Nanobody variants against an Arm DNA-binding domain-containing protein

Target, a bacterial Arm DNA-binding domain-containing protein: MPKRTVPLTDIQVRNIKPQQKEIKLFDGGGLFLLVTPAGGKLWRLKYRFDGKDKKLSFGAYPEISLLAARQKRDEARA

Starting nanobody, numbered sequentially along the chain: QVQLVESGGGLVQAGGSLRLACIASGRTSSLYAMAWFRQAPGKEREFVAAILVNYDITYYGESVKGRFTISRDNAKNTVYLQMNRLKPEDTAVYFCAADADDEGFSTEPKDFDFWGQGTQVTVSS

This is the structural model for those sequences.
């Protein structure tokens, strides 16, 4: 069964601090925030195509807001 | 391949405090989240609190927010639930659970791979 992921909040995205290793925080529907050790906050969409895992990049927070990233996810999944 | 053992349950008067512990053993390096659920008689298991392993990110159920605190001792593979200002409504069997799936966090019991046997918490009025 598909996992029902707890969505991110604006506060979580804004306040998350980088760590020694990458952090992946999922919002649901394959959308996640990648927090790099250097402090980058990058929006990615994980999806399956032809039996393989694929990823799209939607840009970086804060230029791309959580709401905008969700809109990009929904458009890409349609 | 992961075993979870709860401790710290017992009988306490309303307004009191208890601290639960969950010790994880086995192949614990793959865990993504550890959580507490509870089940009162005649009710479904209810999400209480969770912590994402390695990230110090915590989540709380609405009925316990502000009263319960989840924490983790990285050195001991142990998660704690500090329960303050306990109410009779908090009476339940408390279960520790763990999730190895790193594709998102869920509060649904069916999404957790490993479970402890539970520890009884009884809050008297």
């Amino acid at each position: 069964m598909p996992k029902r992921t707890v969505p991110l909040t604006d506060i979580q995205v804004r306040n998350i601090k980088p760590q020694q290793k990458e952090i992946k925080l999922f919002d649901g529907g394959g959308l996640f925030l990648l927090v790099t050790p250097a402090g980058g906050k990058l929006w990615r969409l994980k999806y399956r195509f032809d039996g393989k895992d694929k990823k799209l990049s939607f840009g970086a927070y804060p230029e791309i807001s959580l709401l905008a990233a969700r809109q990009k996810r929904d458009e890409a999944r349609a | 391949q992961v075993q979870l053992v709860e401790s710290g349950g017992g009988l306490v008067q309303a307004g009191g405090s208890l601290r639960l512990a969950c010790i994880a053993s086995g192949r614990t390096s793959s865990l993504y989240a550890m959580a507490w659920f509870r089940q009162a008689p005649g009710k479904e298991r209810e999400f209480v609190a969770a912590i994402l392993v390695n990230y110090d990110i915590t989540y709380y159920g609405e009925s316990v927010k502000g009263r319960f605190t989840i924490s983790r001792d990285n050195a001991k593979n142990t998660v704690y639930l500090q329960m303050n200002r306990l109410k009779p409504e908090d009476t339940a069997v408390y279960f520790c659970a763990a999730d190895a799936d790193d594709e998102g966090f869920s509060t649904e019991p069916k999404d957790f791979d490993f479970w402890g046997q539970g520890t009884q918490v009884t809050v008297s009025s």

All structures and effects on binding here are computed predictions, not measurements.

1. Q: The starting nanobody is the first template. Its Ile57 (CDR2) rests against target Ile16 and Leu25, while in CDR3, Asp102 grazes target Lys24 and Phe26, and Ser106 contacts target Lys3 and hydrogen-bonds to Arg4's backbone. What do Ile57Met, Asp102Val and Ser106Arg do? A: They give a predicted loss, with no reliable binding pose. Arginine beside the target's positive Lys3 and Arg4 may be repelled, though no swap is tested alone.

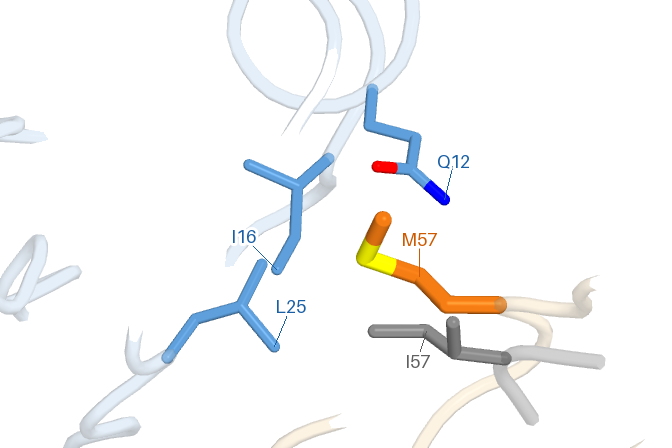
Ile57Met with target Gln12, Ile16 and Leu25; in close-ups, old side chains are gray, new ones orange and target residues blue. In every panel, a dashed line is a polar contact in that particular model; the discussion ignores those that don't recur across predictions.

2. Q: Binder Asn54 (CDR2) brushes target Gln19. In CDR3, Gly104's backbone hydrogen-bonds to target Lys3, and Lys110 skims target Met1 and Pro2. How do Asn54Met, Gly104Tyr and Lys110Met fare? A: The variant is expected to be a weaker binder and cannot be placed with confidence. A bulky ring may not fit where glycine approaches the target's N-terminal loop.

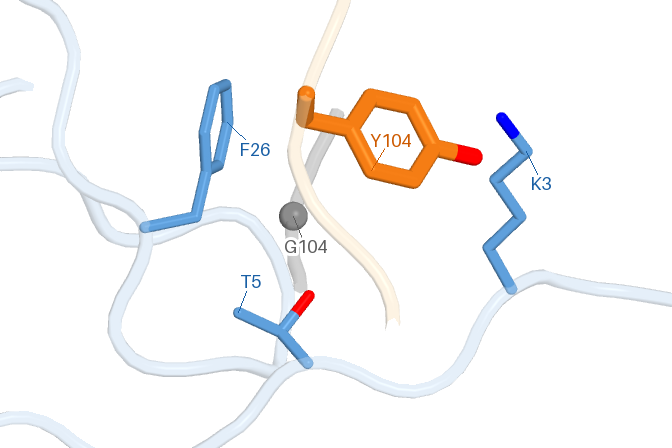
Gly104Tyr with target Lys3, Thr5 and Phe26.

3. Q: Binder Asp101 (CDR3) holds target Lys3 through a salt bridge and a backbone hydrogen bond, and Gly104 also bonds to that lysine. What follows from Asp101Val and Gly104Leu? A: The pair is computed to be unfavorable, leaving the pose uncertain. Valine cannot pair with a charge, and leucine may crowd the loop.

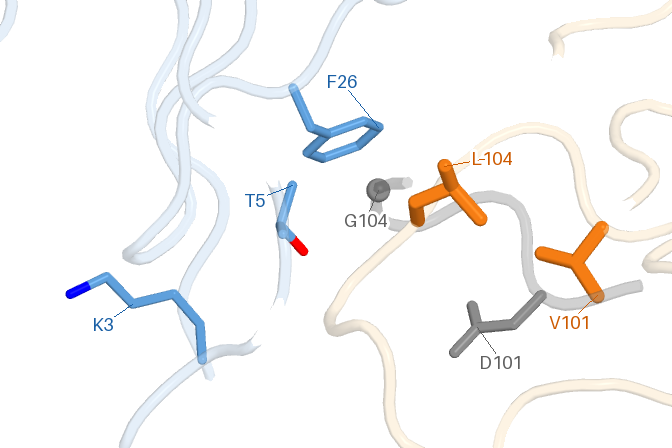
Gly104Leu and Asp101Val with target Lys3, Thr5 and Phe26.

4. Q: Next to binder Gly104 and its bond to target Lys3, binder Phe105 lies against target Val6, their backbones hydrogen-bonded. What about Gly104Val with Phe105Val? A: This variant comes out behind in the prediction, without a dependable pose. Valines branch close to the main chain and may distort the stretch that makes these bonds.

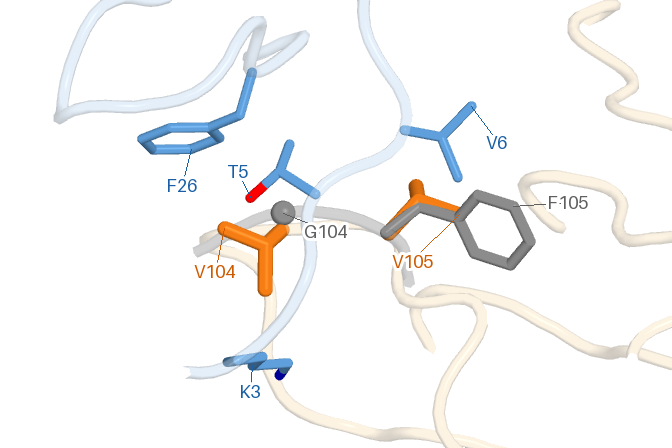
Phe105Val and Gly104Val with target Lys3, Thr5, Val6 and Phe26.

5. Q: Binder Asn54 lightly touches target Gln19, and Glu108 (CDR3) forms a salt bridge with target Arg4. What is the effect of Asn54Thr and Glu108Gln? A: Predicted binding is about level, so the template stays. Thr54's backbone bonds to Gln19, while Gln108 makes no lasting contact. Binder Tyr32 engages target Phe26, binder Asp102 takes over from Glu103 in pairing with target Lys46, and binder Ser106 loses its bond to Arg4. The Arg4 salt bridge seems dispensable, or these shifts offset its loss.

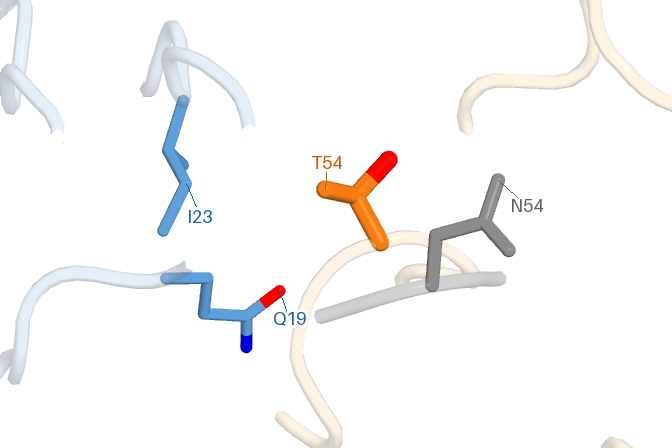
Asn54Thr with target Gln19 and Ile23.

6. Q: Binder Gly104 bonds to target Lys3, and Asp111 (CDR3) leans on the same residue. How do Gly104Ala and Asp111Glu compare with the template? A: The result is a predicted loss, with no trustworthy pose. Each swap adds just one carbon, suggesting tight spacing around Lys3 or a backbone shape that needs glycine.

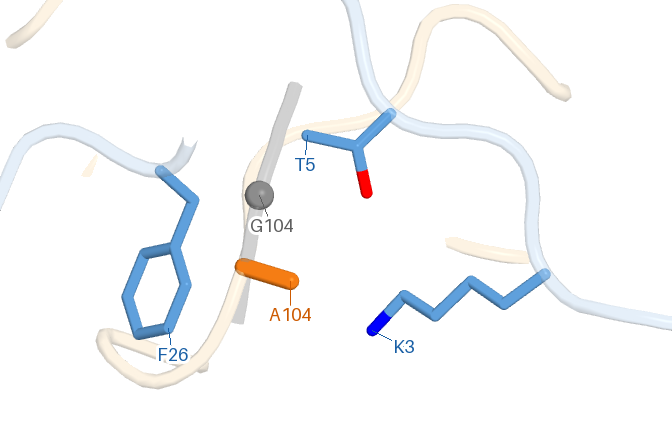
Gly104Ala with target Lys3, Thr5 and Phe26.

7. Q: Binder Asn54 sits at the edge of target Gln19, and Ile57 meets target Ile16 and Leu25. What happens with Asn54Arg and Ile57Phe? A: The prediction is essentially unchanged, and neither swap is kept. Arg54's backbone bonds to Gln19, and Phe57 retains the hydrophobic contacts while reaching Gln12 on a target helix. The patch apparently has room for a ring, although the added contacts bring no net benefit here.

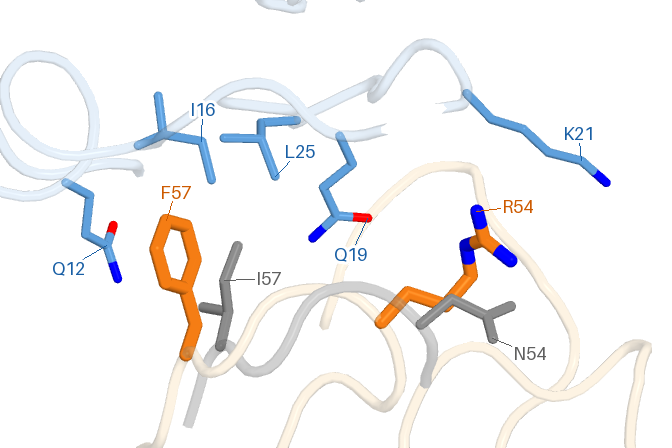
Ile57Phe and Asn54Arg with target Gln12, Ile16, Gln19, Lys21 and Leu25.

8. Q: Binder Phe105 covers target Val6 and bonds to its backbone, while Glu108 pairs with target Arg4. Where do Phe105Leu and Glu108Lys leave the design? A: It is expected to bind about as well, and the template stands. Leu105 preserves the packing and the backbone bond, so a ring seems optional here. Lys108 lies against Arg4 despite their like charges, and binder Tyr55 gains a backbone bond to target Gln19.

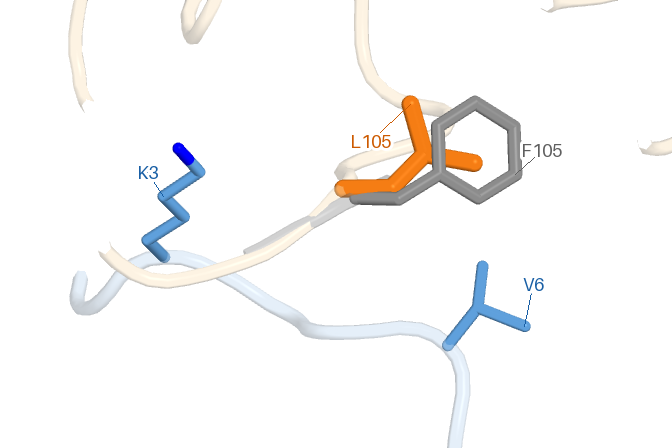
Phe105Leu with target Lys3 and Val6.

9. Q: Binder Glu103 (CDR3) lies against target Phe26 and forms a salt bridge with target Lys46, while Glu108 pairs with target Arg4. What does shortening both, with Glu103Asp and Glu108Asp, do? A: The computed effect is neutral, and the template is retained. Asp103 pairs with target Lys3 instead, and Asp108 falls out of steady contact. With several positive groups nearby, an acid can apparently change partners at little cost.

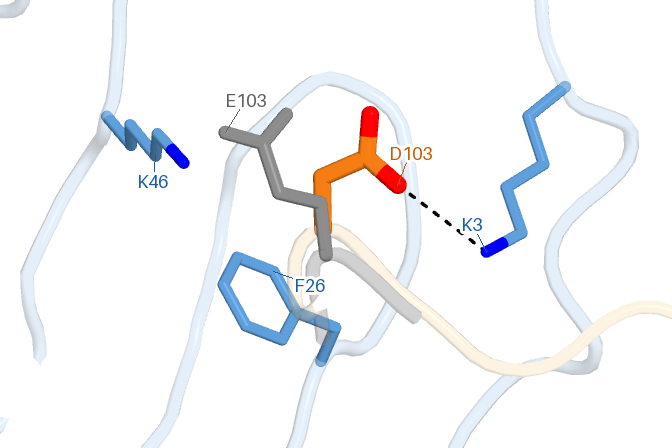
Glu103Asp with target Lys3, Phe26 and Lys46.

10. Q: Binder Tyr55 (CDR2) rests on Ile23 and Leu25 of a target strand. Binder Gly104 bonds to target Lys3, and Ser106 contacts Lys3 and Arg4's backbone. How do Tyr55Phe, Gly104Ser and Ser106Asn perform? A: They come out behind in the prediction, and the pose is unresolved. Phenylalanine keeps the ring for packing, so the enlarged CDR3 residues are likelier causes, though the lost hydroxyl could matter.

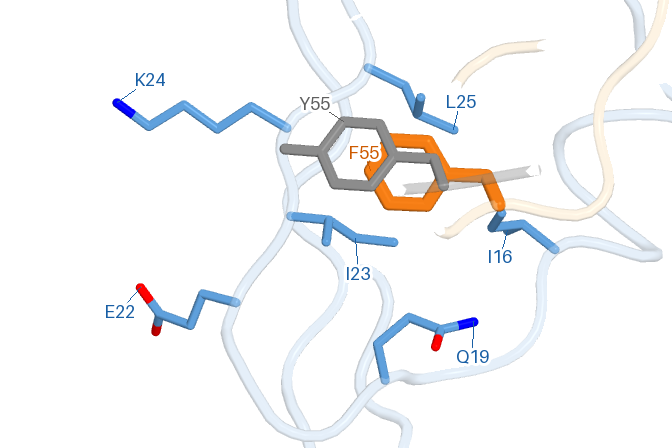
Tyr55Phe with target Ile16, Gln19, Glu22, Ile23, Lys24 and Leu25.

11. Q: Binder Tyr32 (CDR1) grazes target Lys24 and Leu25, Glu103 contacts target Phe26 and Lys46, and Asp111 touches target Lys3. What comes of Tyr32Lys, Glu103Ile and Asp111Glu? A: A weaker binder is expected, with no credible pose. Adding a positive charge and removing a negative one probably suits this lysine-rich surface poorly. Asp111Glu, shared with variant 6, may also contribute.

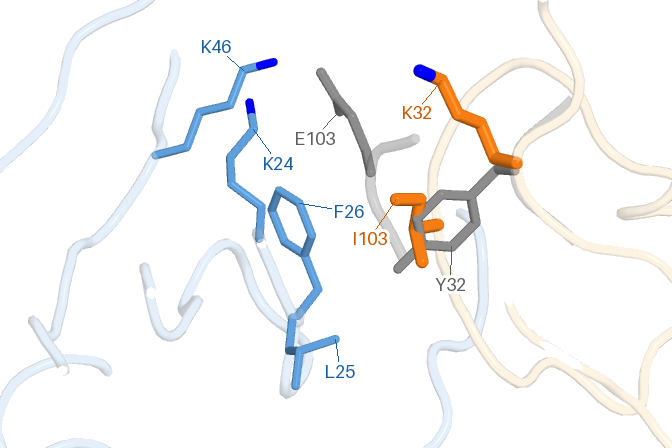
Glu103Ile and Tyr32Lys, overlaid on the template's pose, with target Lys24, Leu25, Phe26 and Lys46.

12. Q: Binder Asn54 brushes target Gln19, and Asp99 (CDR3) forms a salt bridge with target Lys3. What do Asn54Gln and Asp99Gln bring? A: They bring a predicted gain, and this variant becomes the template. Gln54 still only brushes Gln19, and Gln99 gives up the salt bridge for a faint touch on Lys3. These contacts do not explain the improvement.

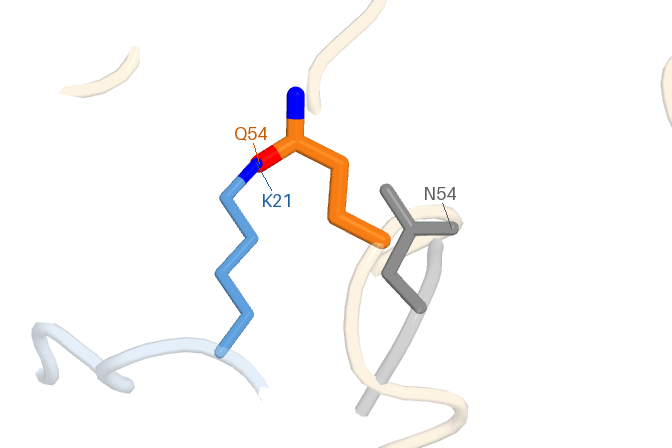
Asn54Gln with target Lys21.

13. Q: In this template, binder Leu31 (CDR1) has no stable target contact, and Ile57 rests on target Leu25. How do Leu31Ile and Ile57Phe turn out? A: The variant comes out ahead in the prediction, and both swaps carry forward. Ile31 stays clear of the target, while Phe57 spans Gln12, Ile16 and Leu25. Broader coverage plausibly helps, but Ile57Phe was also part of neutral variant 7, so any benefit may depend on the surrounding residues.

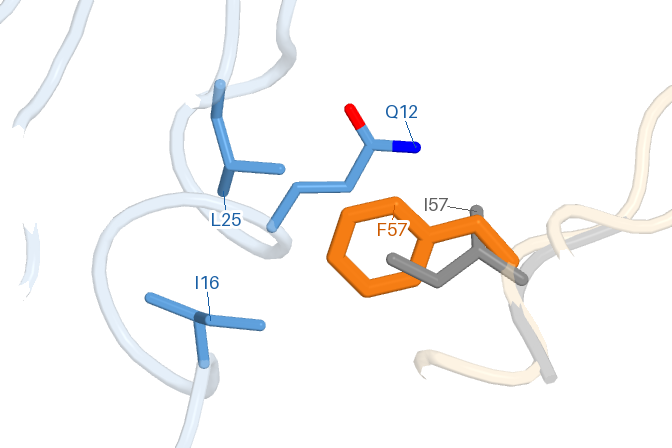
Ile57Phe with target Gln12, Ile16 and Leu25, the earlier binder overlaid on the variant's pose.

14. Q: Binder Asp56 (CDR2) has no steady target partner. In CDR3, Gln99 skims target Lys3 and Thr107 skims target Val6. What results from Asp56Gly, Gln99Asp and Thr107Pro? A: The set is computed to be favorable and forms the new template. Asp99 restores the Lys3 salt bridge, while Gly56 remains out of contact and Pro107 only grazes Val6. Elsewhere, binder Gln54, Asp101 and Asp102 settle against target Ile23, Lys3 and Lys46, respectively, and binder Glu108 stops packing against target Arg4. Glycine and proline may adjust the loops' shapes. The salt bridge cannot take sole credit, especially as variant 12 improved without it.

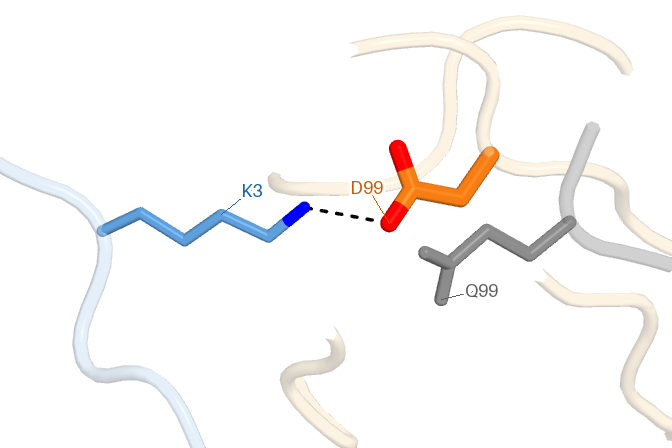
Gln99Asp with target Lys3.

15. Q: Binder Gly104 bonds through its backbone to target Lys3, and Ser106 lies against that lysine. What do Gly104Ser and Ser106Asn do in this template? A: They cause a large predicted loss, with no reliable pose, and are dropped. The pair is unfavorable even without the Tyr55Phe of variant 10. Larger residues may crowd Lys3, but either swap could be responsible.

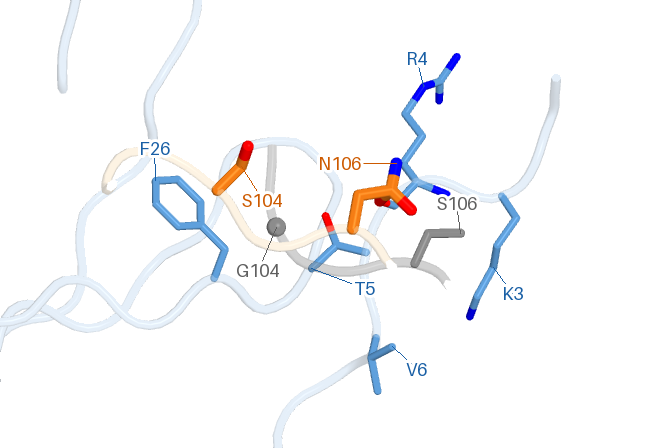
Ser106Asn and Gly104Ser with target Lys3, Arg4, Thr5, Val6 and Phe26.

16. Q: Binder Tyr32 now rests against target Phe26 and hydrogen-bonds to its backbone, while Phe105 packs and bonds with target Val6. What is the outcome of Tyr32Phe and Phe105Leu? A: The variant is expected to be a much weaker binder, with an uncertain pose, so the template stays. Since Leu105 was tolerated in variant 8, suspicion falls on losing Tyr32's hydroxyl and its hydrogen bond. That was a different template, however, so leucine may matter here too.

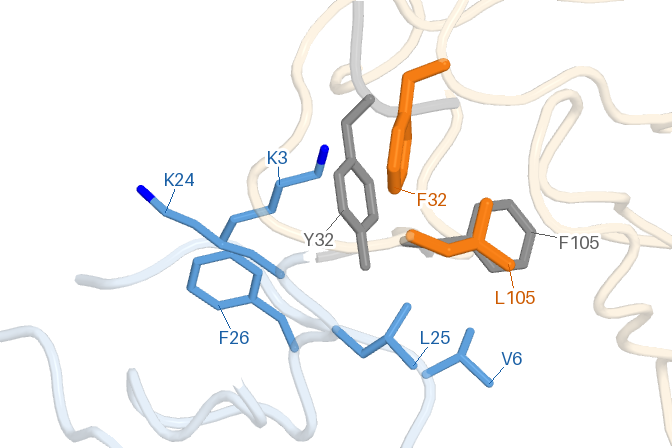
Phe105Leu and Tyr32Phe with target Lys3, Val6, Lys24, Leu25 and Phe26.

The best design overall is variant 14, which carries Leu31Ile, Asn54Gln, Asp56Gly, Ile57Phe and Thr107Pro. It has a confidently modelled interface and is predicted to bind far better than the start.

Final nanobody: QVQLVESGGGLVQAGGSLRLACIASGRTSSIYAMAWFRQAPGKEREFVAAILVQYGFTYYGESVKGRFTISRDNAKNTVYLQMNRLKPEDTAVYFCAADADDEGFSPEPKDFDFWGQGTQVTVSS

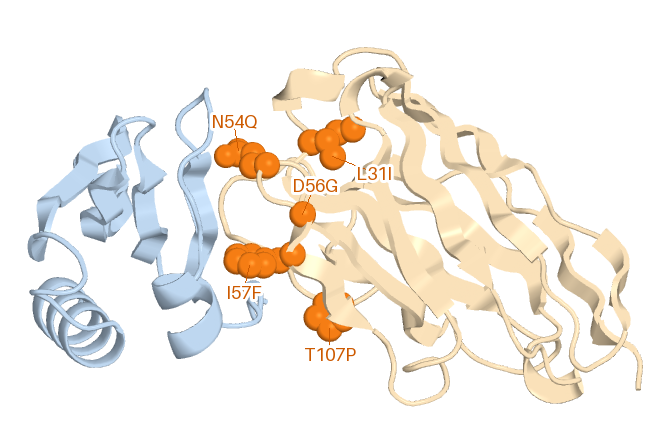
The final complex, with the target pale blue, the binder pale orange and side chains that differ from the start as orange spheres.

What does this target want from a binder? Along its N-terminal loop, the predictions favor acidic and small CDR3 residues. Binder Asp99 and Asp101 pair with target Lys3, with Ser106 and Asp111 alongside, and binder Asp102 pairs with target Lys46 nearby. The backbones of binder Glu103, Gly104 and Phe105 bond to target Thr5, Lys3 and Val6, respectively, and position 105 supplies a sizeable hydrophobic side chain against Val6.

Across the rest of the site, the predictions favor aromatic rings and hydrogen-bonding groups. Binder Tyr55 and Phe57 together cover target Ile16, Ile23 and Leu25, and binder Tyr59 meets target Val6 and bonds to Gln12. Binder Tyr32, Gln54 and Tyr55 bond to the target backbone at Phe26, Lys24 and Lys17, respectively. Binder position 108 appears permissive, even of a reversed charge.

The predictions argue against replacing binder Gly104 or Tyr32, enlarging Ser106 or Asp111, or trading the acids at 101 to 103 for hydrophobic residues. Every variant with such a swap shows a predicted loss, although each also carries other changes.